Reshaping a nanobody against a DUF4440 protein

The target is a DUF4440 domain-containing protein from Bacillales, with this sequence: MTFHFNEAVNDVEDKQLEEHILLLEKQVMEYDYQKLSSLLAEDFREFGNSGTKYTKQDQLDSVINKNSPKHNNRFSVTEFKVNMLSPDVVLATYKTLRERDLKQSLRSSIWQNNGERWQMTFHQGTPTS

Its site spans helices, strands and loops, where hydrophobic side chains lie among polar and charged ones. The binder is a nanobody that starts as: QVQLVESGGGLVQAGGSLRLSCAASGFTVSTENMHWYRQAPGKEREWVAAIYSGGGSTHYADSVKGRFTISRDNAKNTVYLQMNSLKPEDTAVYYCNVLYEPSIGSFDDYWGQGTQVTVSA

Here is the predicted structure of the unmutated complex.
Amino acid sequence: MTFHFNEAVNDVEDKQLEEHILLLEKQVMEYDYQKLSSLLAEDFREFGNSGTKYTKQDQLDSVINKNSPKHNNRFSVTEFKVNMLSPDVVLATYKTLRERDLKQSLRSSIWQNNGERWQMTFHQGTPTS
Amino acid sequence: QVQLVESGGGLVQAGGSLRLSCAASGFTVSTENMHWYRQAPGKEREWVAAIYSGGGSTHYADSVKGRFTISRDNAKNTVYLQMNSLKPEDTAVYYCNVLYEPSIGSFDDYWGQGTQVTVSA
């Protein structure tokens, strides 16, 4: 197991993993074709904020049709936590604030390490208030 | 697909009232923040009011507070703007707006075609 929860060294490693997964989550939020293509697993599924289901191909098709990528960088992320489900699988949970109109959502993602890189296999957004 | 259709505009004397409607399709209005904007000739579009997702808290521009009320009818998937004590300065095209986020990182900014409100002195 690459993570140890009971020692100060384990806390540093857990924080480094958490910071890394947060960076990857923000890259997915950039909504860029090349980053989505590399970061989403082939079996990726999303239950979106709107109650609709999406696959990896749905997201790639949607990116091609977008003309305003600056909208993709308008989230604030808080309460970011990573929970190790196994050495190669993490659950990320967090809150987003949409800065234009202050809409908040709770979010969860599953990331899996395939031996070479972390890829997102699942995302769910749940709007709050 | 998302669509917003405004109605209820018209000509009214100062001090009068109008109710605008925004019929939405392709999404559920209660799960989104819904907005009214207006644009007078030669001016930039300005925000007027919002009703937020979930509990439906309402917010207003200072220029309309106490005169305008935003509401929604979830069964009809429709947002309303009740405009009372209208002034000539309220003359504008009024637009319904949603910033729609179907999935993380994907933003779609939808606007209706607008409805004209003209307030005569």

All structures here are computed, and every effect on binding comes from a calculation on the interface rather than from a measurement. Numbering runs sequentially along each chain and follows no antibody scheme.

At the start, the binder's CDR3 loop makes most of the contacts, while CDR1 and CDR2 reach target Asp101 and Lys103. Each mutant is built from and compared with the parent sequence, meaning the best design so far.

What does P102D do in CDR3? It is predicted to boost binding, and the mutant becomes the parent sequence. Proline hydrogen-bonds to target Asn49 and Ser50 only through its backbone. Aspartate keeps the Asn49 backbone pairing, adds side-chain hydrogen bonds to target Asn49, Ser50 and Tyr54, and rests against Gly48. Either these bonds or release from proline's rigidity could account for the gain.

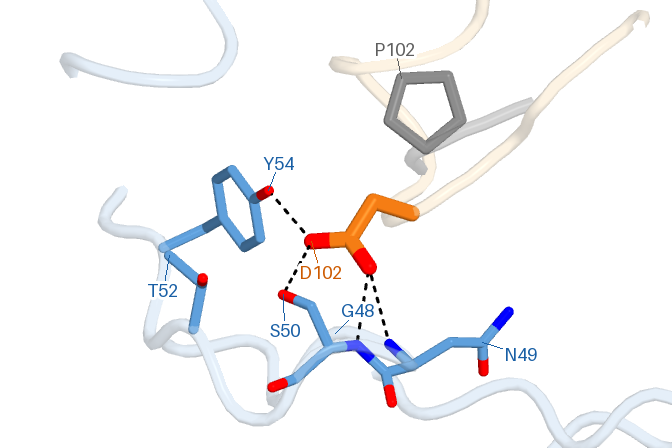
P102D is shown with the old side chain in gray, the new one in orange, and target residues including Asn49, Ser50 and Tyr54 in blue. Dashes in these pictures mark polar contacts in a single prediction; the text goes by what most predictions agree on, which may be fewer bonds.

How does Y52P + E101S + I104R + G105V, spanning CDR2 and CDR3, fare? Predicted affinity decreases. Binder Ser101 lacks glutamate's salt bridge to target Arg107. Binder Arg104 gains one to target Glu25, but also lies against Val28, Met29 and Arg107, plausibly awkward company for a positive charge. Binder Val105 picks up packing and Pro52 has no stable contact, so no single substitution can be blamed.

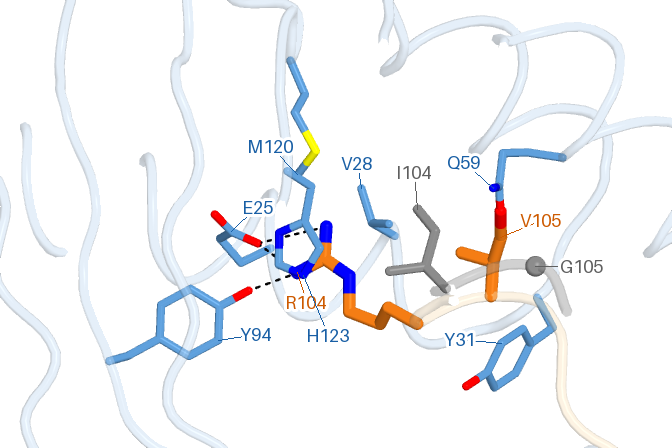
I104R and G105V appear with target Glu25, Val28, Tyr31, Gln59 and Tyr94.

What about I104L, which only moves a side-chain branch in CDR3? This mutant is predicted to bind more weakly. Leucine keeps target His123 and reaches Met29, but gives up isoleucine's contacts with Val28 and Glu46. The nanobody shifts, and its Asp102 loses the backbone pairing with target Asn49, suggesting that a small change of shape can unsettle the neighbors.

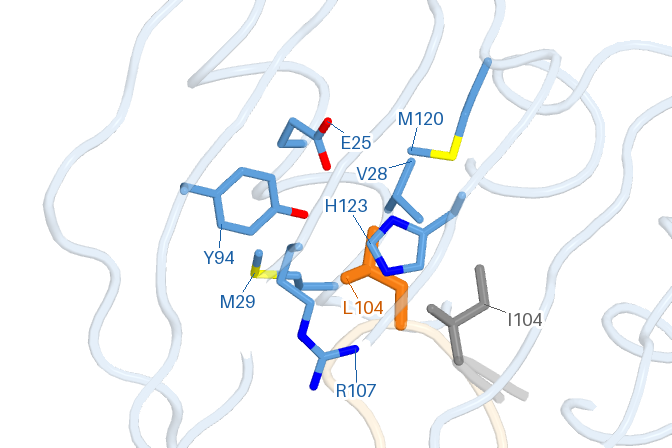
I104L is drawn among target Val28, Met29, Arg107 and His123.

What follows when D102N removes a charge from CDR3? The substitution is predicted to be tolerated, and the parent sequence stays. The binder repositions, leaving Asn102 only grazing target Tyr54 and Ser62, while binder Glu32 and Tyr100 find hydrogen bonds to target Ser50 and Thr52, respectively. Aspartate's network therefore seems replaceable, and its earlier gain may owe something to removing proline.

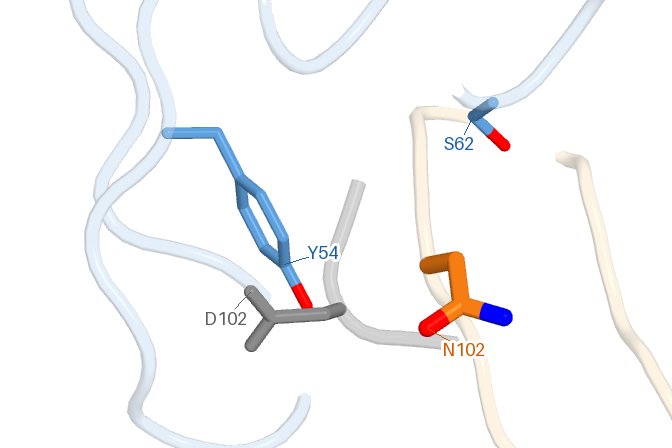
D102N is shown near target Tyr54 and Ser62, with the old binder overlaid on the new pose.

Does shrinking a CDR2 side chain with Y52S matter? Predicted affinity is essentially unchanged, and tyrosine is retained. Its ring only brushes target Asp101 in this parent sequence, and serine makes no lasting contact, so there is apparently little to lose.

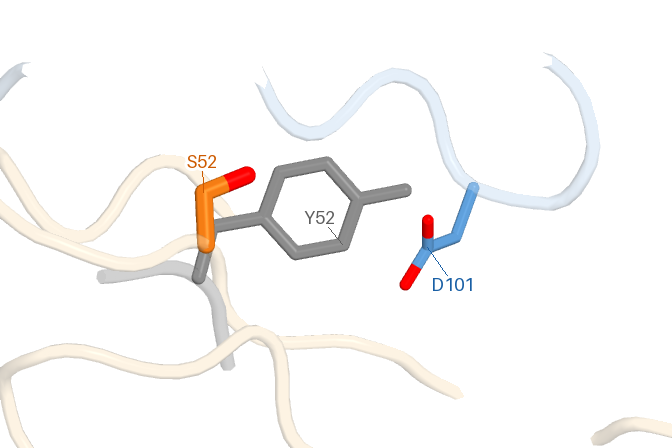
Y52S is seen beside target Asp101.

And lengthening one in CDR3 with S106Q? This is predicted to be tolerated too, but is not carried forward. Serine lies against target Tyr54, whereas glutamine meets Tyr31 and hydrogen-bonds to Ser62. Nearby binder residues lose packing on target Glu46, which may even out the trade.

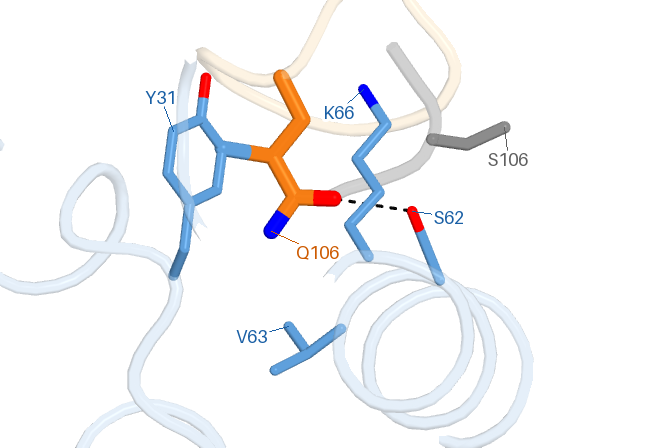
S106Q appears with target Tyr31, Ser62 and Lys66, with the old binder superimposed on the new pose.

What comes of G105L + D108Y in CDR3? The pair is predicted to diminish binding. Glycine offers only backbone hydrogen bonds, while leucine packs against target Val28, Tyr31, Leu36 and Gln59. However, the backbone bond to Gln59 goes, and binder Tyr108 finds nothing to replace aspartate's hydrogen bond to target Ser68. The losses may outweigh the packing, though the two effects are not separated.

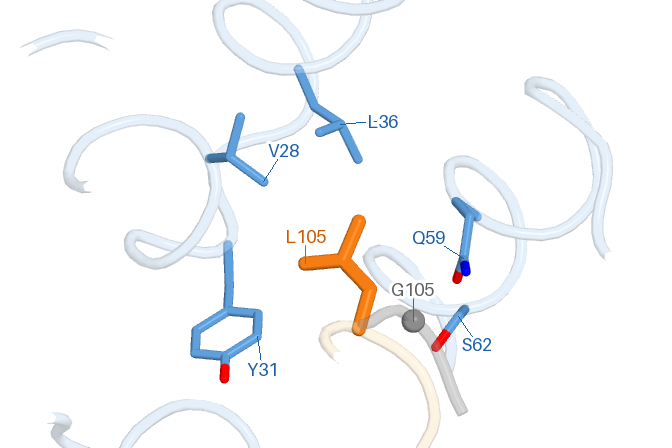
G105L is drawn with target Val28, Tyr31, Leu36, Gln59 and Ser62.

How does CDR3 respond when Y100F removes a hydroxyl? Predicted affinity decreases. Both rings merely skim target Ser50, so the direct contacts do not explain the result. Further along the loop, packing on target Glu46 and a hydrogen bond to Gln59 give way to other contacts.

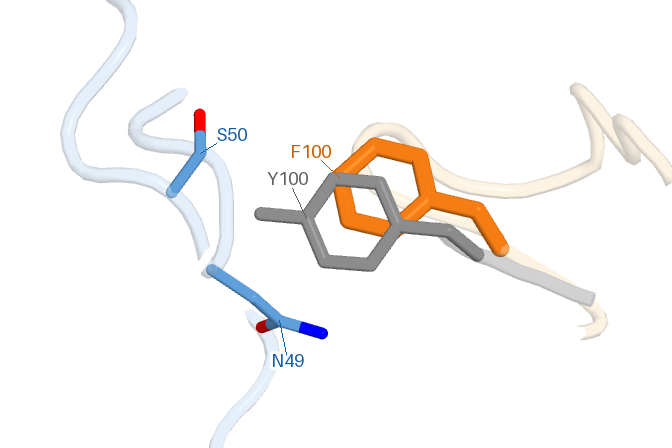
Y100F is shown next to target Asn49 and Ser50.

What if all three loops change, as in N33H + G54I + S106Q + F107Y? The combination is predicted to be advantageous and becomes the parent sequence. Binder His33 trades asparagine's hydrogen bonds to target Asp101 for packing that extends to Lys103, and binder Ile54 reaches target Pro127 and Thr128. Binder Gln106 hydrogen-bonds to target Met29 and Asn73, while binder Tyr107 still lies against target Phe75 and Arg98 and adds a bond to the Arg74 backbone. The nanobody also moves, drawing its Asp102 away from target Asn49, so the credit belongs to the set.

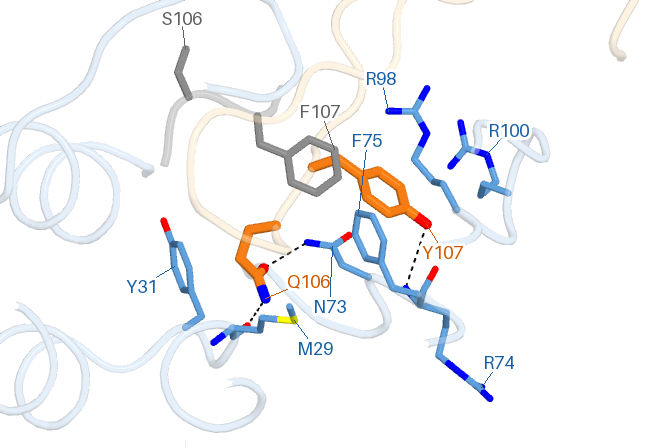
F107Y and S106Q appear among target Met29, Tyr31, Asn73, Arg74, Phe75 and Arg98.

Where does T31W + H33K + L99Y + S103H, in CDR1 and CDR3, lead? It is predicted to be severely damaging, and the mutant cannot be placed reliably on the target. In the parent sequence, binder Thr31 and His33 engage target Lys103, binder Leu99 lies against target Arg98 and Arg100, and binder Ser103 hydrogen-bonds to target Gln59 and Ser62. Bulkier or longer replacements might crowd these spots, but the cause remains uncertain.

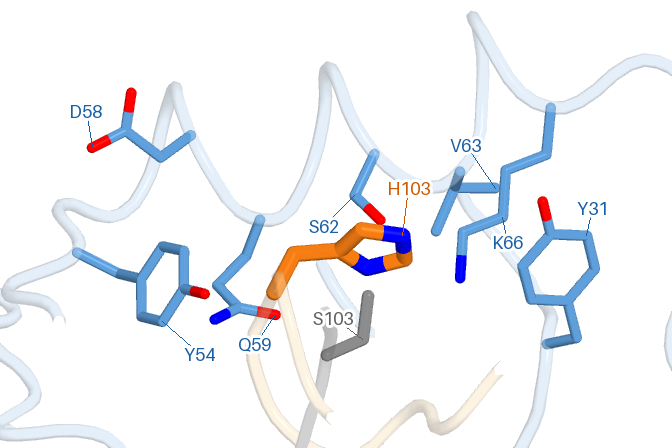
S103H is shown near target Tyr54, Gln59 and Ser62, with the mutant laid onto the earlier design's pose.

What is the effect of Y100L + D102T in CDR3? Predicted affinity holds about level, and the parent sequence stays. Binder Leu100 lacks tyrosine's hydrogen bond to target Thr52, and binder Thr102 lacks the salt bridge that aspartate now makes with target Lys66. Both new residues make only glancing contact, suggesting that those bonds contribute little in this pose.

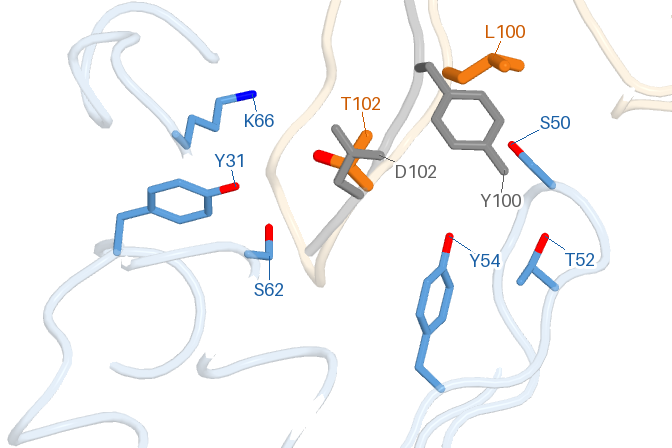
D102T and Y100L are drawn with target Ser50, Thr52, Tyr54 and Lys66.

How does E32D + G105L, pairing CDR1 with CDR3, turn out? The mutant is predicted to bind more tightly and takes over as the parent sequence. In a shifted pose, binder Asp32 keeps the salt bridge to target Lys103 and adds one to Arg98, despite the like charge of target Asp101 nearby. Binder Leu105 settles against target Val28, Tyr31, Leu36 and Gln59, whereas glycine hardly meets the target. Similar packing appears in G105L + D108Y, so its value probably depends on the accompanying residues.

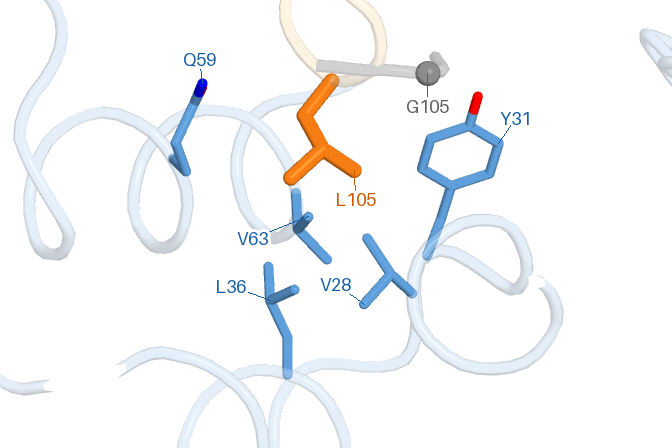
G105L appears with target Val28, Tyr31, Leu36 and Gln59, with the old binder overlaid on the new pose.

What happens with S53T + I104L, in CDR2 and CDR3? Predicted affinity increases, and both substitutions are carried forward. Binder Leu104 keeps isoleucine's contacts, including target Met29, Arg107 and His123, and adds Phe75, while binder Leu105 extends to target Leu40 and Phe44. Binder Thr53 only grazes target Lys103, though it may contribute. Since I104L alone is unfavorable in an earlier parent sequence, context seems to decide its fit.

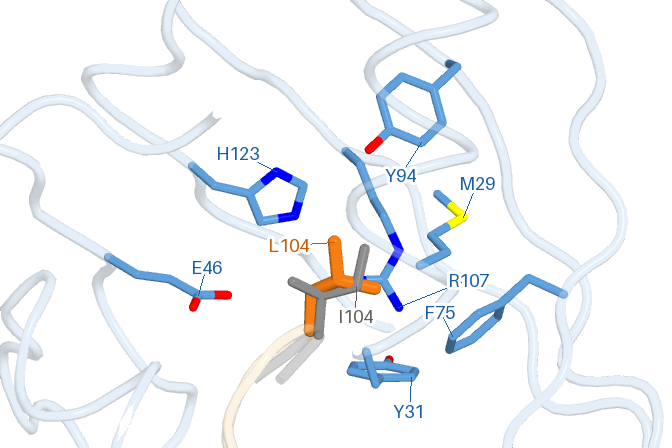
I104L is shown among target Met29, Glu46, Phe75, Arg107 and His123.

Does T31S + I54R, in CDR1 and CDR2, change the picture? It is predicted to be tolerated, without displacing the parent sequence. Either residue at binder position 31 scarcely reaches target Lys103. Binder Arg54 swaps isoleucine's packing on target Thr128 and Ser129 for a hydrogen bond to the Pro127 backbone, apparently an even exchange.

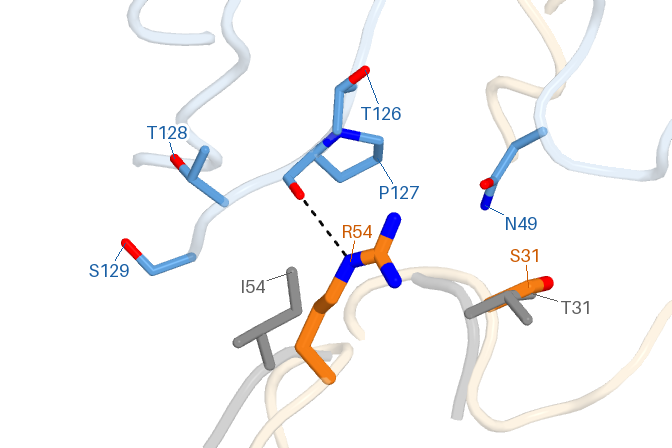
I54R and T31S are drawn with target Asn49, Pro127, Thr128 and Ser129.

What does D32E + L105W, enlarging side chains in CDR1 and CDR3, bring? It is predicted to diminish binding sharply. Binder Glu32 lacks the salt bridge to target Arg98. Tryptophan leaves leucine's place by target Leu36, Leu40 and Phe44 for one by Met29, Phe75 and Tyr94, and the displaced binder loses the bonds from its His35 and Tyr52 to target Asp101. The ring may be too large for leucine's niche, although D32E could share the blame.

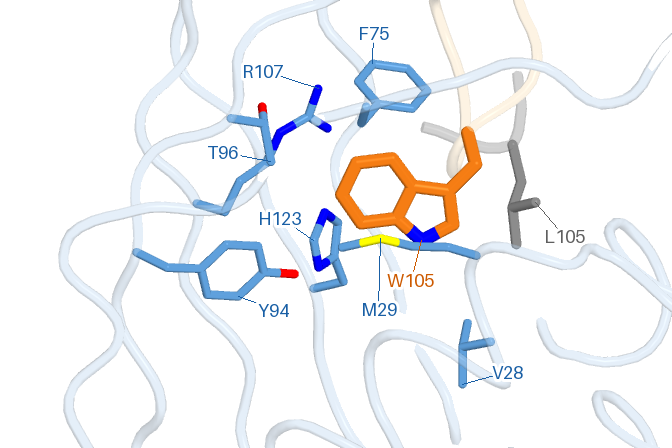
L105W appears with target Val28, Met29, Phe75 and Tyr94, with the old binder superimposed on the new pose.

What if L104I + Q106S restores two starting residues in CDR3? The mutant is predicted to bind more weakly. Binder Ile104 misses target Phe75, binder Ser106 lacks glutamine's bond to the target Asp58 backbone, and binder Leu105 withdraws from target Leu40 and Phe44. Looser hydrophobic packing is a plausible cause, but neither substitution is isolated here.

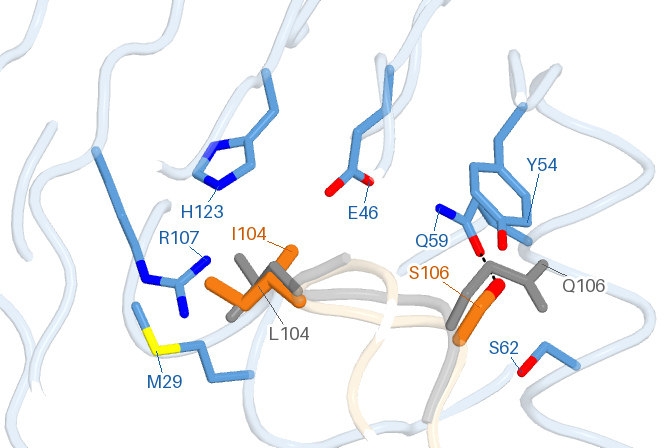
L104I and Q106S are shown with target Met29, Tyr54, Gln59 and His123.

How does D32E + E101D + S103A + D108P, in CDR1 and CDR3, compare? Predicted affinity decreases steeply. Binder positions 32 and 101 both lose their salt bridges to target Arg98, although the shortened residue 101 keeps target Arg107 and gains Lys103. Binder Ala103 drops serine's hydrogen bond to target Glu46, and binder Pro108 drops aspartate's bonds to target Asn67 and Ser68. These polar losses probably add up.

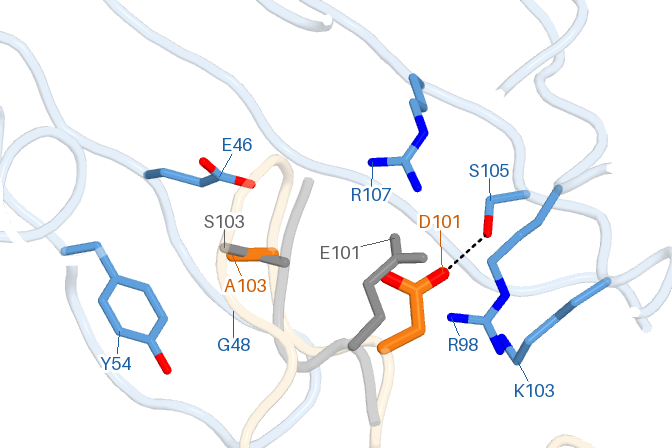
E101D and S103A are drawn with target Glu46, Tyr54, Arg98, Lys103 and Arg107.

The best design overall is the parent sequence reached with S53T + I104L. It carries E32D + N33H + S53T + G54I + P102D + I104L + G105L + S106Q + F107Y and is predicted to bind far more tightly than the starting nanobody. Its sequence is: QVQLVESGGGLVQAGGSLRLSCAASGFTVSTDHMHWYRQAPGKEREWVAAIYTIGGSTHYADSVKGRFTISRDNAKNTVYLQMNSLKPEDTAVYYCNVLYEDSLLQYDDYWGQGTQVTVSA

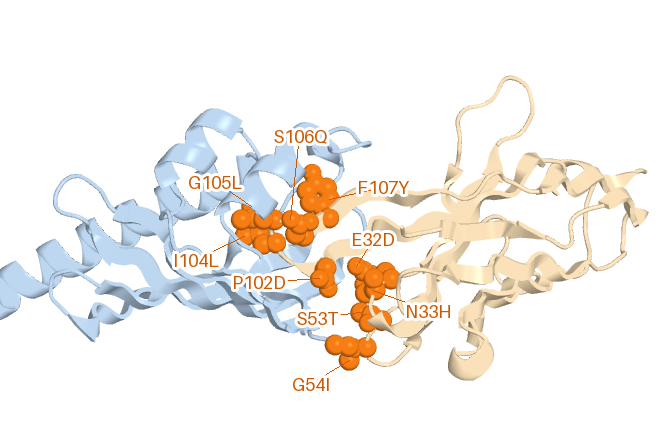
The whole final complex shows the target in pale blue, the binder in pale orange, and the side chains that differ from the start as orange spheres.

For this target, the predictions favor a CDR3 with a hydrophobic center and polar flanks. Leucines at binder positions 104 and 105 work in combination, the first facing target Met29, Phe75 and His123, the second Val28, Tyr31, Leu36, Leu40 and Phe44. Beside them, the favored design has a hydrogen-bonding Ser103 and Gln106, an aromatic Tyr107 and an aliphatic Leu99. Aspartate is preferred to proline at binder position 102, though other small polar residues are tolerated in the settings tried.

The predictions also favor acids facing the target's basic residues: binder Asp32 for target Arg98 and Lys103, binder Glu101 for target Arg98 and Arg107, and binder Asp109 for target Arg100. Binder His33 and His35 meet target Asp101, and binder Asp108 holds the target loop at Asn67 and Ser68. The predictions disfavor Y100F, along with combinations that put arginine at binder position 104 or tryptophan at 105, enlarge positions 31, 99 and 103 together, remove Asp108, or give up the salt bridges to target Arg98. Most of these preferences come from grouped substitutions, so each is best judged alongside its neighbors.